The binder, an antibody Fv, covers a mostly helical surface, edged by a short stretch of strand, on a DUF6686 family protein from Cytophagales. All structures and binding effects here are inferred by computation, and none has been observed experimentally.

Target: MSNSLQLIEQNDFAYSAQCQKTSHLQMSFGNVSLMMTPKEFSLLKKHVQDTLINIKDIRCPHCRDIFIKTSVTNMSFLFSYDELCHMHDIMVNTLTMLEVQSILDKKE

Starting design: VH: QVQLVQSGAELKKPGSSVKVSCKASGYDFFDSFMNWVKQAPGQGLEWIGRIAPHTESIHYNQDFKDKATLTVDKSTNTAYMELSSLRSEDTAVYYCARQLYRILFDWGQGTLVTVSS VL: DIQMTQSPSTLSASVGDRVTITCKASENINNFLSWYQQKPGKAPKLLIYGASNLKTGVPSRFSGSGSGTDFTLTISSLQPDDFATYYCGQGQKFPWTFGQGTKVEVK

Folding the sequences together gives this model.
């Protein structure tokens, strides 16, 4: 299973990969590894994006003061502004890779 | 369908600046990176840099870091490139290009910037 | 920076000819290679991405091959619409770089 993961993108905070067998997406940062369907990944990307849009005053871009709720009751991720930006960049690149794959599949 | 419509040709004097626009439509502006490419007369293509429209994070080609400034206007889905301290070697057609993954998939029509005394 | 070298710089051909253009990268770029077509006064147009995948709407007479450092664009039977300048471009690492171009012109 881990040998079927192909790296898509990485930066100083996070990386993404795709499982060749299931086409599920991995997003990894710090001690966390999220394995998601493409739909779940897209929903998380939109949530991160909406969170970034609503931040009005960035007093400490390196300070972890931004909560991202998870589907697990009583559990949230805690990110800095800079970390969310890095994560969002990875997610954009990952989803556009899927868009390219979709274009290829429609050719058939 | 995806369209990138650029502002019109500019005639500029040395030492001035110019701001080229690229209005995007046909896709969610925040779902792709926007790139800028230079083509001097009779020459090939040179990558200037790329901006992430939502985060406004930028990767510049080192050759352009003191020449070009990339910005976006999120409310109008428009990307901008400003060239400062114009010189004759800045005369070129400048393209915006929408990035999918690692690919410059869609291109604007180009904007001719001419720098002459 | 990754240097991209195309050959030939200029190619004279007739309608119906098989045309081959090569592109060499100064270091491994895996398959992150695209081919672009540009006609005078027009923007570049993406033909091929990922070394070998045709963009939707590109005629099947265009094909791409290669990986690593050596890449080839082939036009199996040249048509009047194919006289243009062709560029390769790499997306492996920043700064993204292009070949110097290959002009395909009427013999």
């Amino acid at each position: 299973m881990s040998n079927s993961l192909q790296l898509i993108e990485q930066n100083d905070f996070a990386y993404s990969a795709q499982c060749q067998k299931t086409s599920h997406l991995q997003m990894s940062f710090g001690n966390v590894s999220l394995m998601m369907t493409p739909k779940e990944f897209s929903l998380l990307k939109k949530h991160v994006q909406d969170t970034l849009i609503n931040i009005k005053d960035i007093r400490c871009p390196h300070c972890r003061d931004i909560f991202i709720k998870t589907s697990v009751t009583n559990m949230s991720f805690l990110f800095s502004y800079d970390e969310l930006c890095h994560m969002h960049d990875i997610m954009v690149n990952t989803l556009t890779m899927l868009e390219v794959q979709s274009i290829l599949d429609k050719k058939e | 369908q995806v369209q990138l419509v650029q502002s019109g040709a500019e005639l500029k004097k040395p030492g001035s600046s110019v701001k080229v626009s690229c209005k995007a439509s046909g896709y969610d502006f925040f779902d792709s990176f926007m790139n800028w490419v230079k083509q001097a007369p009779g020459q090939g293509l040179e990558w200037i840099g790329r901006i992430a429209p939502h985060t406004e994070s930028i990767h510049y080609n080192q050759d352009f870091k003191d020449k070009a400034t990339l910005t976006v206007d999120k409310s109008t889905n428009t990307a901008y490139m400003e060239l400062s301290s114009l010189r004759s070697e800045d005369t070129a057609v400048y393209y915006c290009a929408r990035q999918l993954y690692r690919i410059l998939f869609d291109w604007g029509q180009g904007t001719l910037v001419t720098v002459s005394s | 920076d990754i240097q991209m070298t195309q050959s030939p710089s200029t190619l004279s051909a007739s309608v119906g000819d098989r045309v081959t253009i090569t592109c060499k990268a100064s270091e491994n770029i895996n398959n992150f290679l695209s081919w672009y077509q540009q006609k005078p006064g027009k923007a570049p147009k993406l033909l091929i991405y990922g070394a070998s995948n045709l963009k939707t709407g590109v005629p099947s007479r265009f094909s791409g091959s290669g990986s690593g450092t050596d890449f080839t664009l082939t036009i199996s039977s040249l048509q009047p619409d194919d006289f243009a300048t062709y560029y390769c471009g790499q997306g492996q690492k920043f700064p993204w770089t292009f070949g110097q171009g290959t002009k395909v012109e009427v013999k």

Numbering is sequential along each chain. Binder residues are marked VH or VL, and unmarked residues belong to the target. The starting design is the first lead.

## Variant 1

What does VL T56V do in CDR-L2?

Prediction: The ranking is essentially unchanged, and the mutation is dropped. Threonine grazes I103 and K107, while the similarly sized valine grazes only I103. The hydroxyl seems to matter little at this edge.

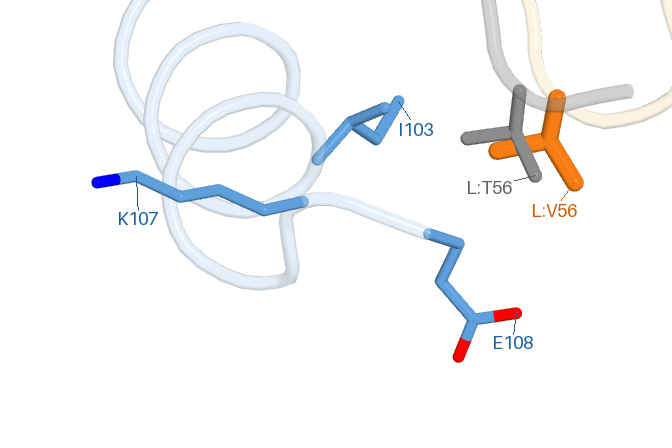
VL T56V near I103, K107 and E108, with the old side chain gray, the new one orange and target residues blue. These views use one predicted model apiece and draw its polar contacts as dashes; the discussion ignores those that don't recur across predictions.

## Variant 2

How does VH L100N fare in CDR-H3?

Prediction: It ranks far lower. Leucine rests against T96, E99 and V100, and with asparagine no reliable binding pose emerges. A polar amide is probably a poor substitute for leucine's nonpolar surface here.

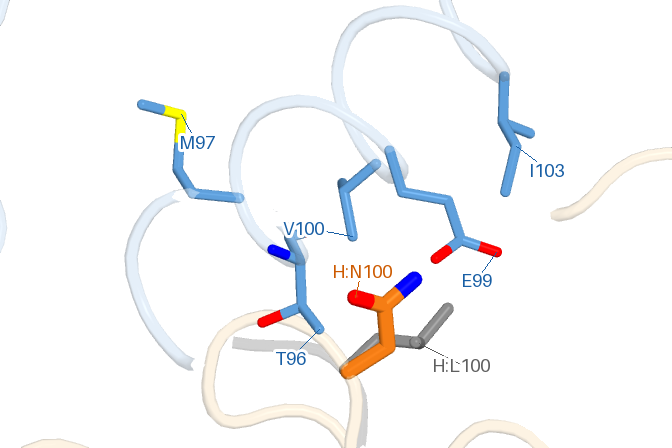
VH L100N with T96, E99 and V100.

## Variant 3

What follows from VH D31S and VH F33N in CDR-H1?

Prediction: The calculation strongly disfavors the pair. In the current lead, VH D31 forms a salt bridge with K45 and VH F33 lies against D89 and V92. The variant gives up both the charge and the ring, and its placement is uncertain. Either loss could be responsible.

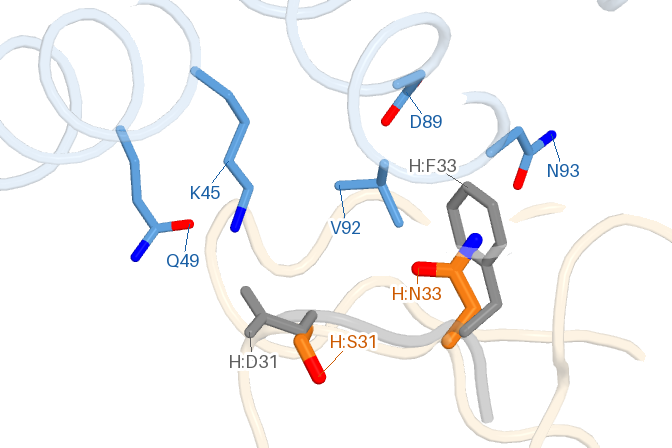
VH D31S and VH F33N with K45, D89 and V92.

## Variant 4

Does VH I58T in CDR-H2 make a difference?

Prediction: The effect is neutral, so the current lead stays. Neither side chain makes lasting contact with the target, which may explain the tolerance.

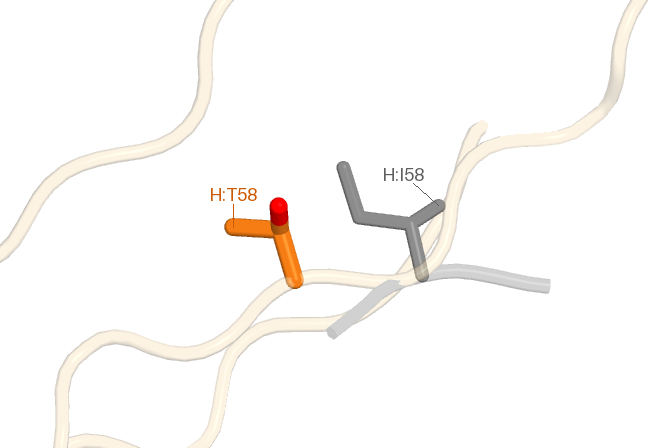
VH I58T, with no target residue near enough to draw.

## Variant 5

What happens with VH R102K in CDR-H3?

Prediction: It ranks about level with the current lead and is not kept. Lysine preserves arginine's salt bridge with E9, suggesting that either positive group can serve.

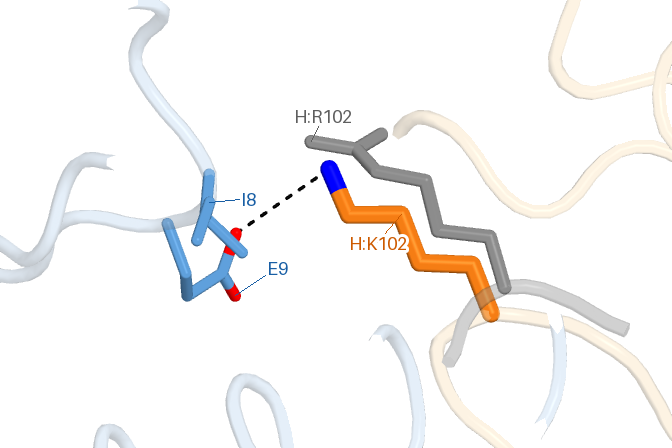
VH R102K with I8 and E9.

## Variant 6

How does VH F105Y in CDR-H3 compare?

Prediction: The calculation has no clear preference, and phenylalanine stays. Both rings lean on I103, and the added hydroxyl finds no new partner. Elsewhere, VH T55 loses contact with H88 at no evident cost.

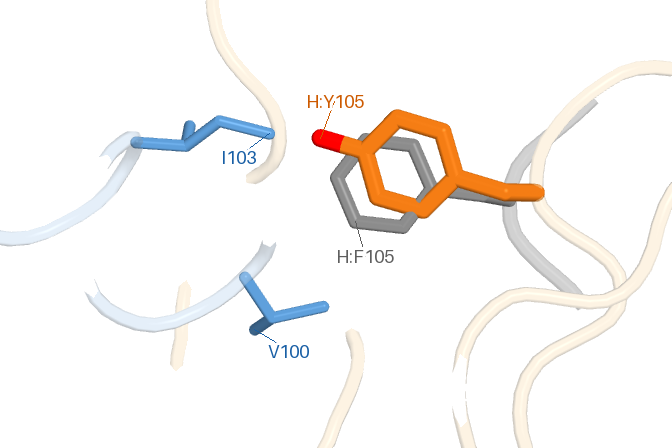
VH F105Y with V100 and I103.

## Variant 7

What comes of combining VH F33L and VH L100K?

Prediction: The pair is predicted to destabilize the complex greatly. The contacts of VH F33 with D89 and V92, and of VH L100 with T96, E99 and V100, give way to an unresolved pose. Charge beside V100 may be costly, but the lost ring could also contribute.

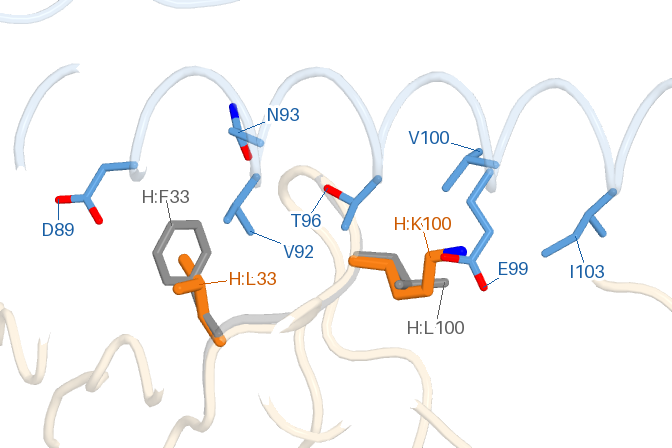
VH F33L and VH L100K with D89, V92, T96, E99 and V100.

## Variant 8

What is the effect of VH I58T together with VH F105W?

Prediction: The predicted effect is positive, and this variant becomes the current lead. VH T58 remains away from the target, while tryptophan keeps the I103 contact and also reaches V100. Since VH I58T alone is neutral, the broader ring on this hydrophobic patch is the likelier source of the gain.

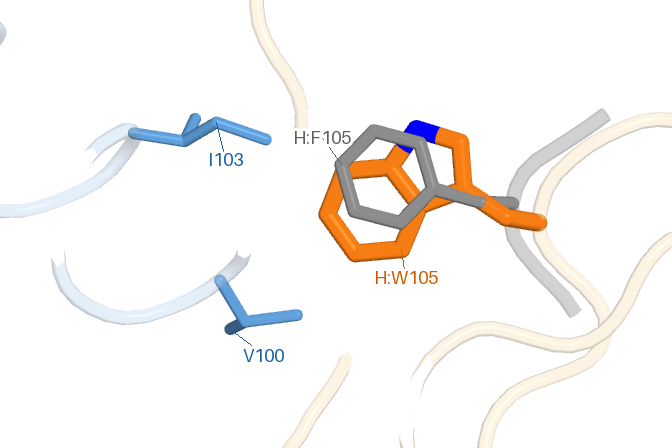
VH F105W with V100 and I103.

## Variant 9

How do VH S32W in CDR-H1 and VH H54Y in CDR-H2 fare together?

Prediction: They rank much lower. VH S32 only brushes V92 and T96, while VH H54 touches Q49 and I53 and hydrogen-bonds to the Q49 backbone. With both enlarged, the model cannot place the antibody dependably. Crowding is plausible at either position.

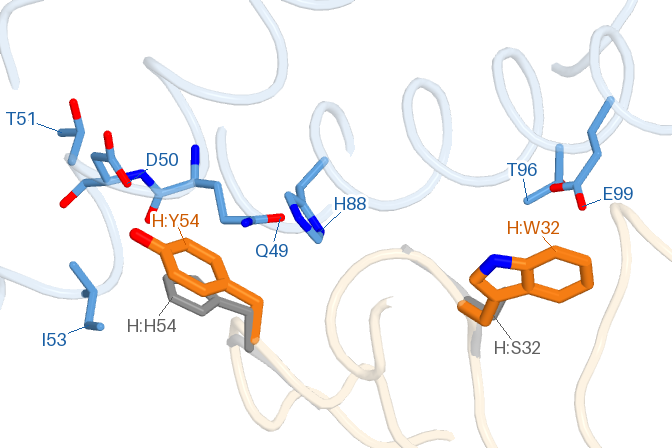
VH S32W and VH H54Y with Q49, I53, H88 and T96.

## Variant 10

What does the framework mutation VL Y49K do?

Prediction: Its predicted effect is strongly negative. Tyrosine covers V100 and L104, whereas the lysine variant has no trustworthy pose. This hydrophobic patch probably suits a ring better than a flexible, charged chain.

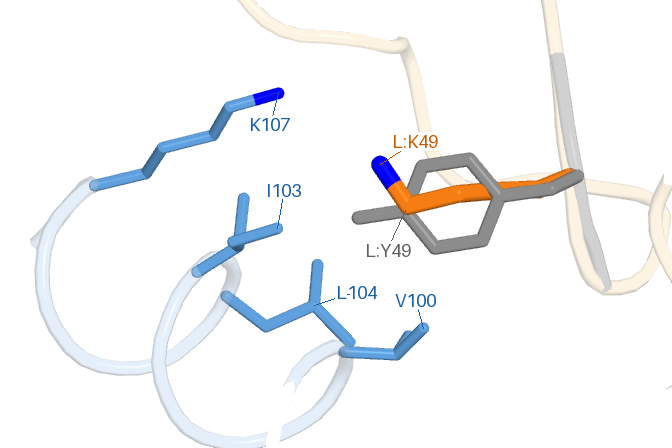
VL Y49K with V100, I103, L104 and K107.

## Variant 11

What happens when VH S32A accompanies VH S57I in CDR-H2?

Prediction: The variant ranks far higher and becomes the current lead. VH A32 brushes V92 and T96 just as serine does. At VH 57, a faint contact with D89 gives way to isoleucine packing against C85. VH T55 also gains packing and a hydrogen bond with D89, while VH Y101 loses contact with E9. Added nonpolar contact may help, but neither mutation is tested alone.

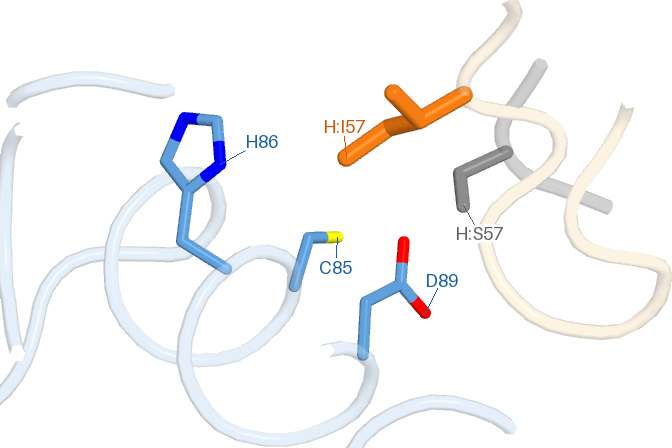
VH S57I with C85, H86 and D89.

## Variant 12

How does CDR-H1 respond to VH F30I with VH D31L?

Prediction: The calculation disfavors this pair by a wide margin. VH F30 lies against Q49 and VH D31 pairs with K45 in the current lead, but the variant settles into no clear pose. Leucine cannot form the salt bridge, although the missing ring may matter too.

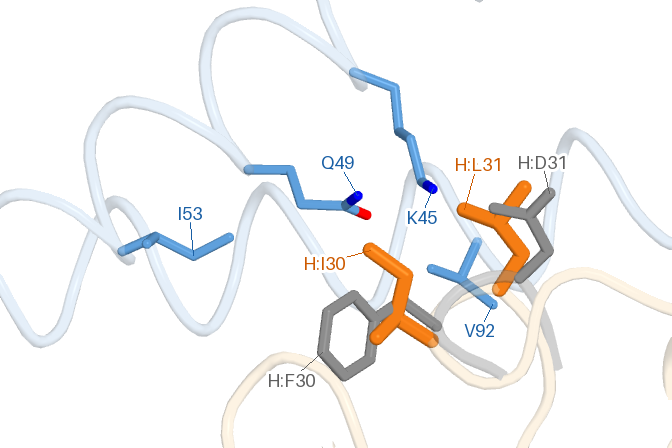
VH F30I and VH D31L with K45, Q49 and I53.

## Variant 13

What about VH F30L with VH F33W?

Prediction: A large destabilization of the complex is predicted. The original phenylalanines meet Q49 (VH F30) and D89, V92 and N93 (VH F33), and the variant cannot be positioned reliably. Shrinking one and enlarging the other may spoil the fit, but their effects cannot be separated.

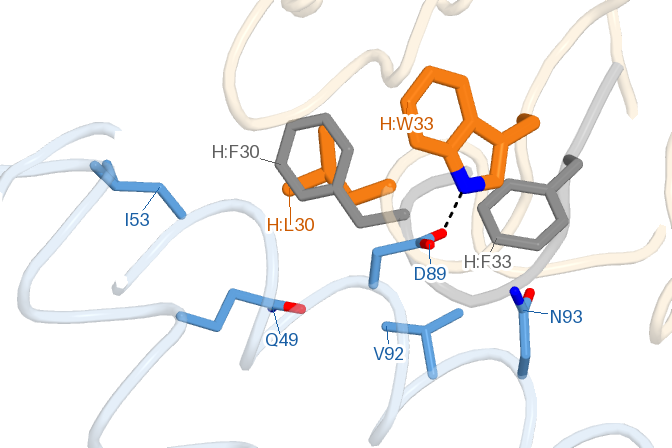
VH F30L and VH F33W with Q49, D89, V92 and N93.

## Variant 14

How does VH L100R compare with the current lead?

Prediction: It ranks far lower. Arginine might in principle pair with E99, yet leucine's contacts with T96, E99 and V100 are replaced by no convincing pose. Together with the asparagine result, this suggests a need for nonpolar packing.

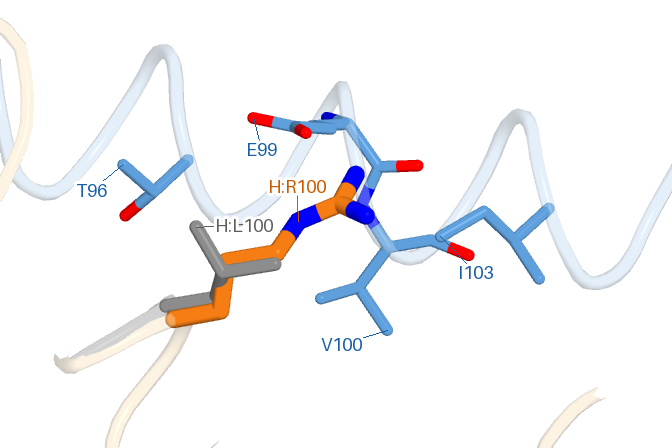
VH L100R with T96, E99 and V100.

## Variant 15

What does VH H54L do?

Prediction: It is predicted to stabilize the complex and becomes the current lead. Leucine gives up histidine's hydrogen bond to the Q49 backbone but retains contact with Q49, L52, I53 and H88. VH F30 now reaches I53 as well. A better hydrophobic match to L52 and I53 plausibly outweighs the lost bond.

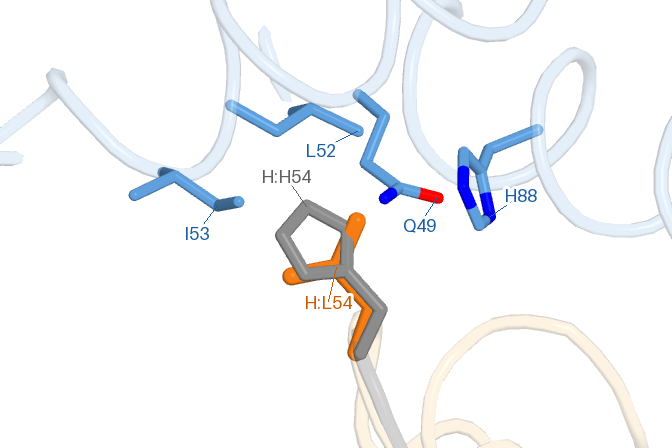
VH H54L with Q49, L52, I53 and H88.

## Variant 16

What follows from VH L54W?

Prediction: The effect is predicted to be strongly negative. Tryptophan keeps Q49 and hydrogen-bonds to D50, but leaves L52, I53 and H88. VH F30 loses Q49 and I53, and VH F33 loses N93. A new salt bridge from VH R50 to D89 and new VH T55 contacts with Q49 and L52 do not compensate. The ring appears too bulky for leucine's place.

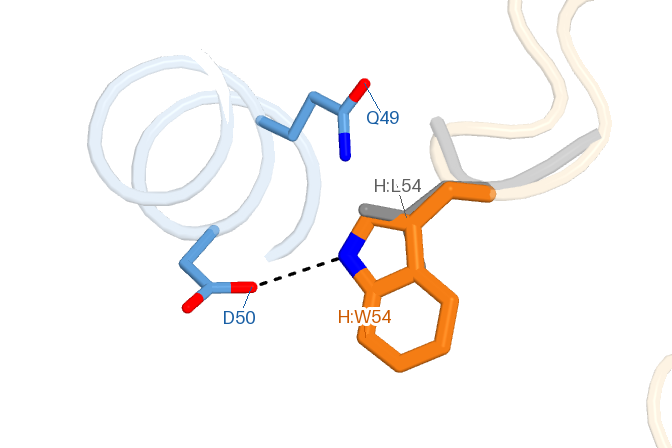
VH L54W with Q49 and D50.

## Variant 17

How does VH A32P fare?

Prediction: It ranks lower, so alanine stays. Alanine skims V92, and proline skims V92 and T96, a difference that does not explain the result. Proline's restricted backbone may strain CDR-H1.

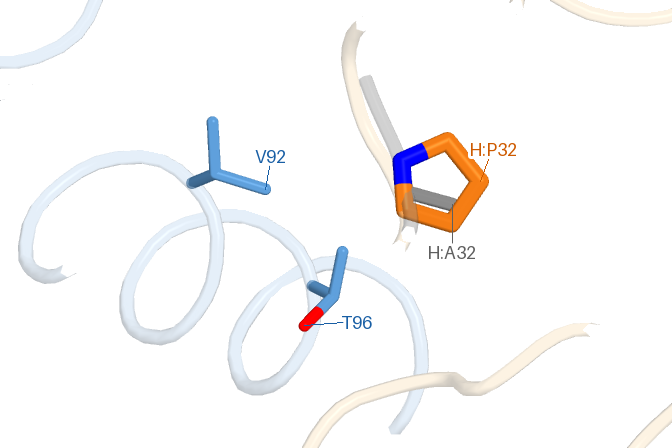
VH A32P with V92 and T96.

## Variant 18

What does VL T56V do in the current lead?

Prediction: The ranking hardly moves, and threonine is retained. Both residues only graze I103, so the exchange again seems to matter little.

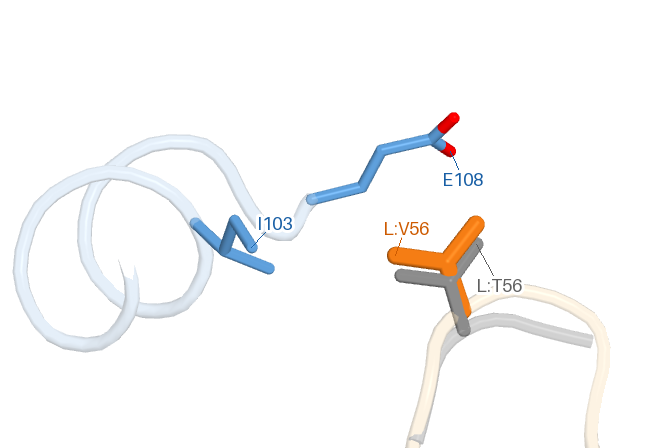
VL T56V with I103 and E108.

## What the target wants

The best design is variant 15, carrying VH S32A, H54L, S57I, I58T and F105W. It ranks far higher than the start, and its interface is modelled with confidence.

Final design: VH: QVQLVQSGAELKKPGSSVKVSCKASGYDFFDAFMNWVKQAPGQGLEWIGRIAPLTEITHYNQDFKDKATLTVDKSTNTAYMELSSLRSEDTAVYYCARQLYRILWDWGQGTLVTVSS VL: DIQMTQSPSTLSASVGDRVTITCKASENINNFLSWYQQKPGKAPKLLIYGASNLKTGVPSRFSGSGSGTDFTLTISSLQPDDFATYYCGQGQKFPWTFGQGTKVEVK

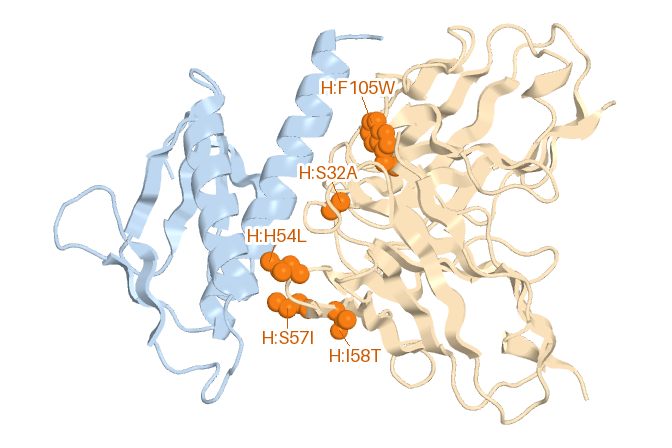
The whole final complex, with the target pale blue, the binder pale orange and side chains that differ from the start as orange spheres.

The predictions favor well-fitted nonpolar side chains along the helices: leucine at VH 100 against T96, E99 and V100, leucine at VH 54 against Q49, L52, I53 and H88, and tyrosine at VL 49 against V100. Tryptophan at VH 105 beside I103 and isoleucine at VH 57 beside C85 both arrive in favored pairs. The tryptophan's extra contact with V100 does not persist in the final model.

In CDR-H1, the predictions favor keeping VH F30 on Q49 and I53, VH D31 paired with K45, and VH F33 on D89, V92 and N93, though these are only ever changed in pairs. At the strand, arginine or lysine at VH 102 can pair with E9. VH Y101, never mutated, links I8 to N93, T96 and M97.

The calculation disfavors polar or charged residues at VH 100, lysine at VL 49, tryptophan at VH 54, and proline at VH 32, where small residues are accommodated. It is largely indifferent to the exchanges tried at VH 58 and VL 56.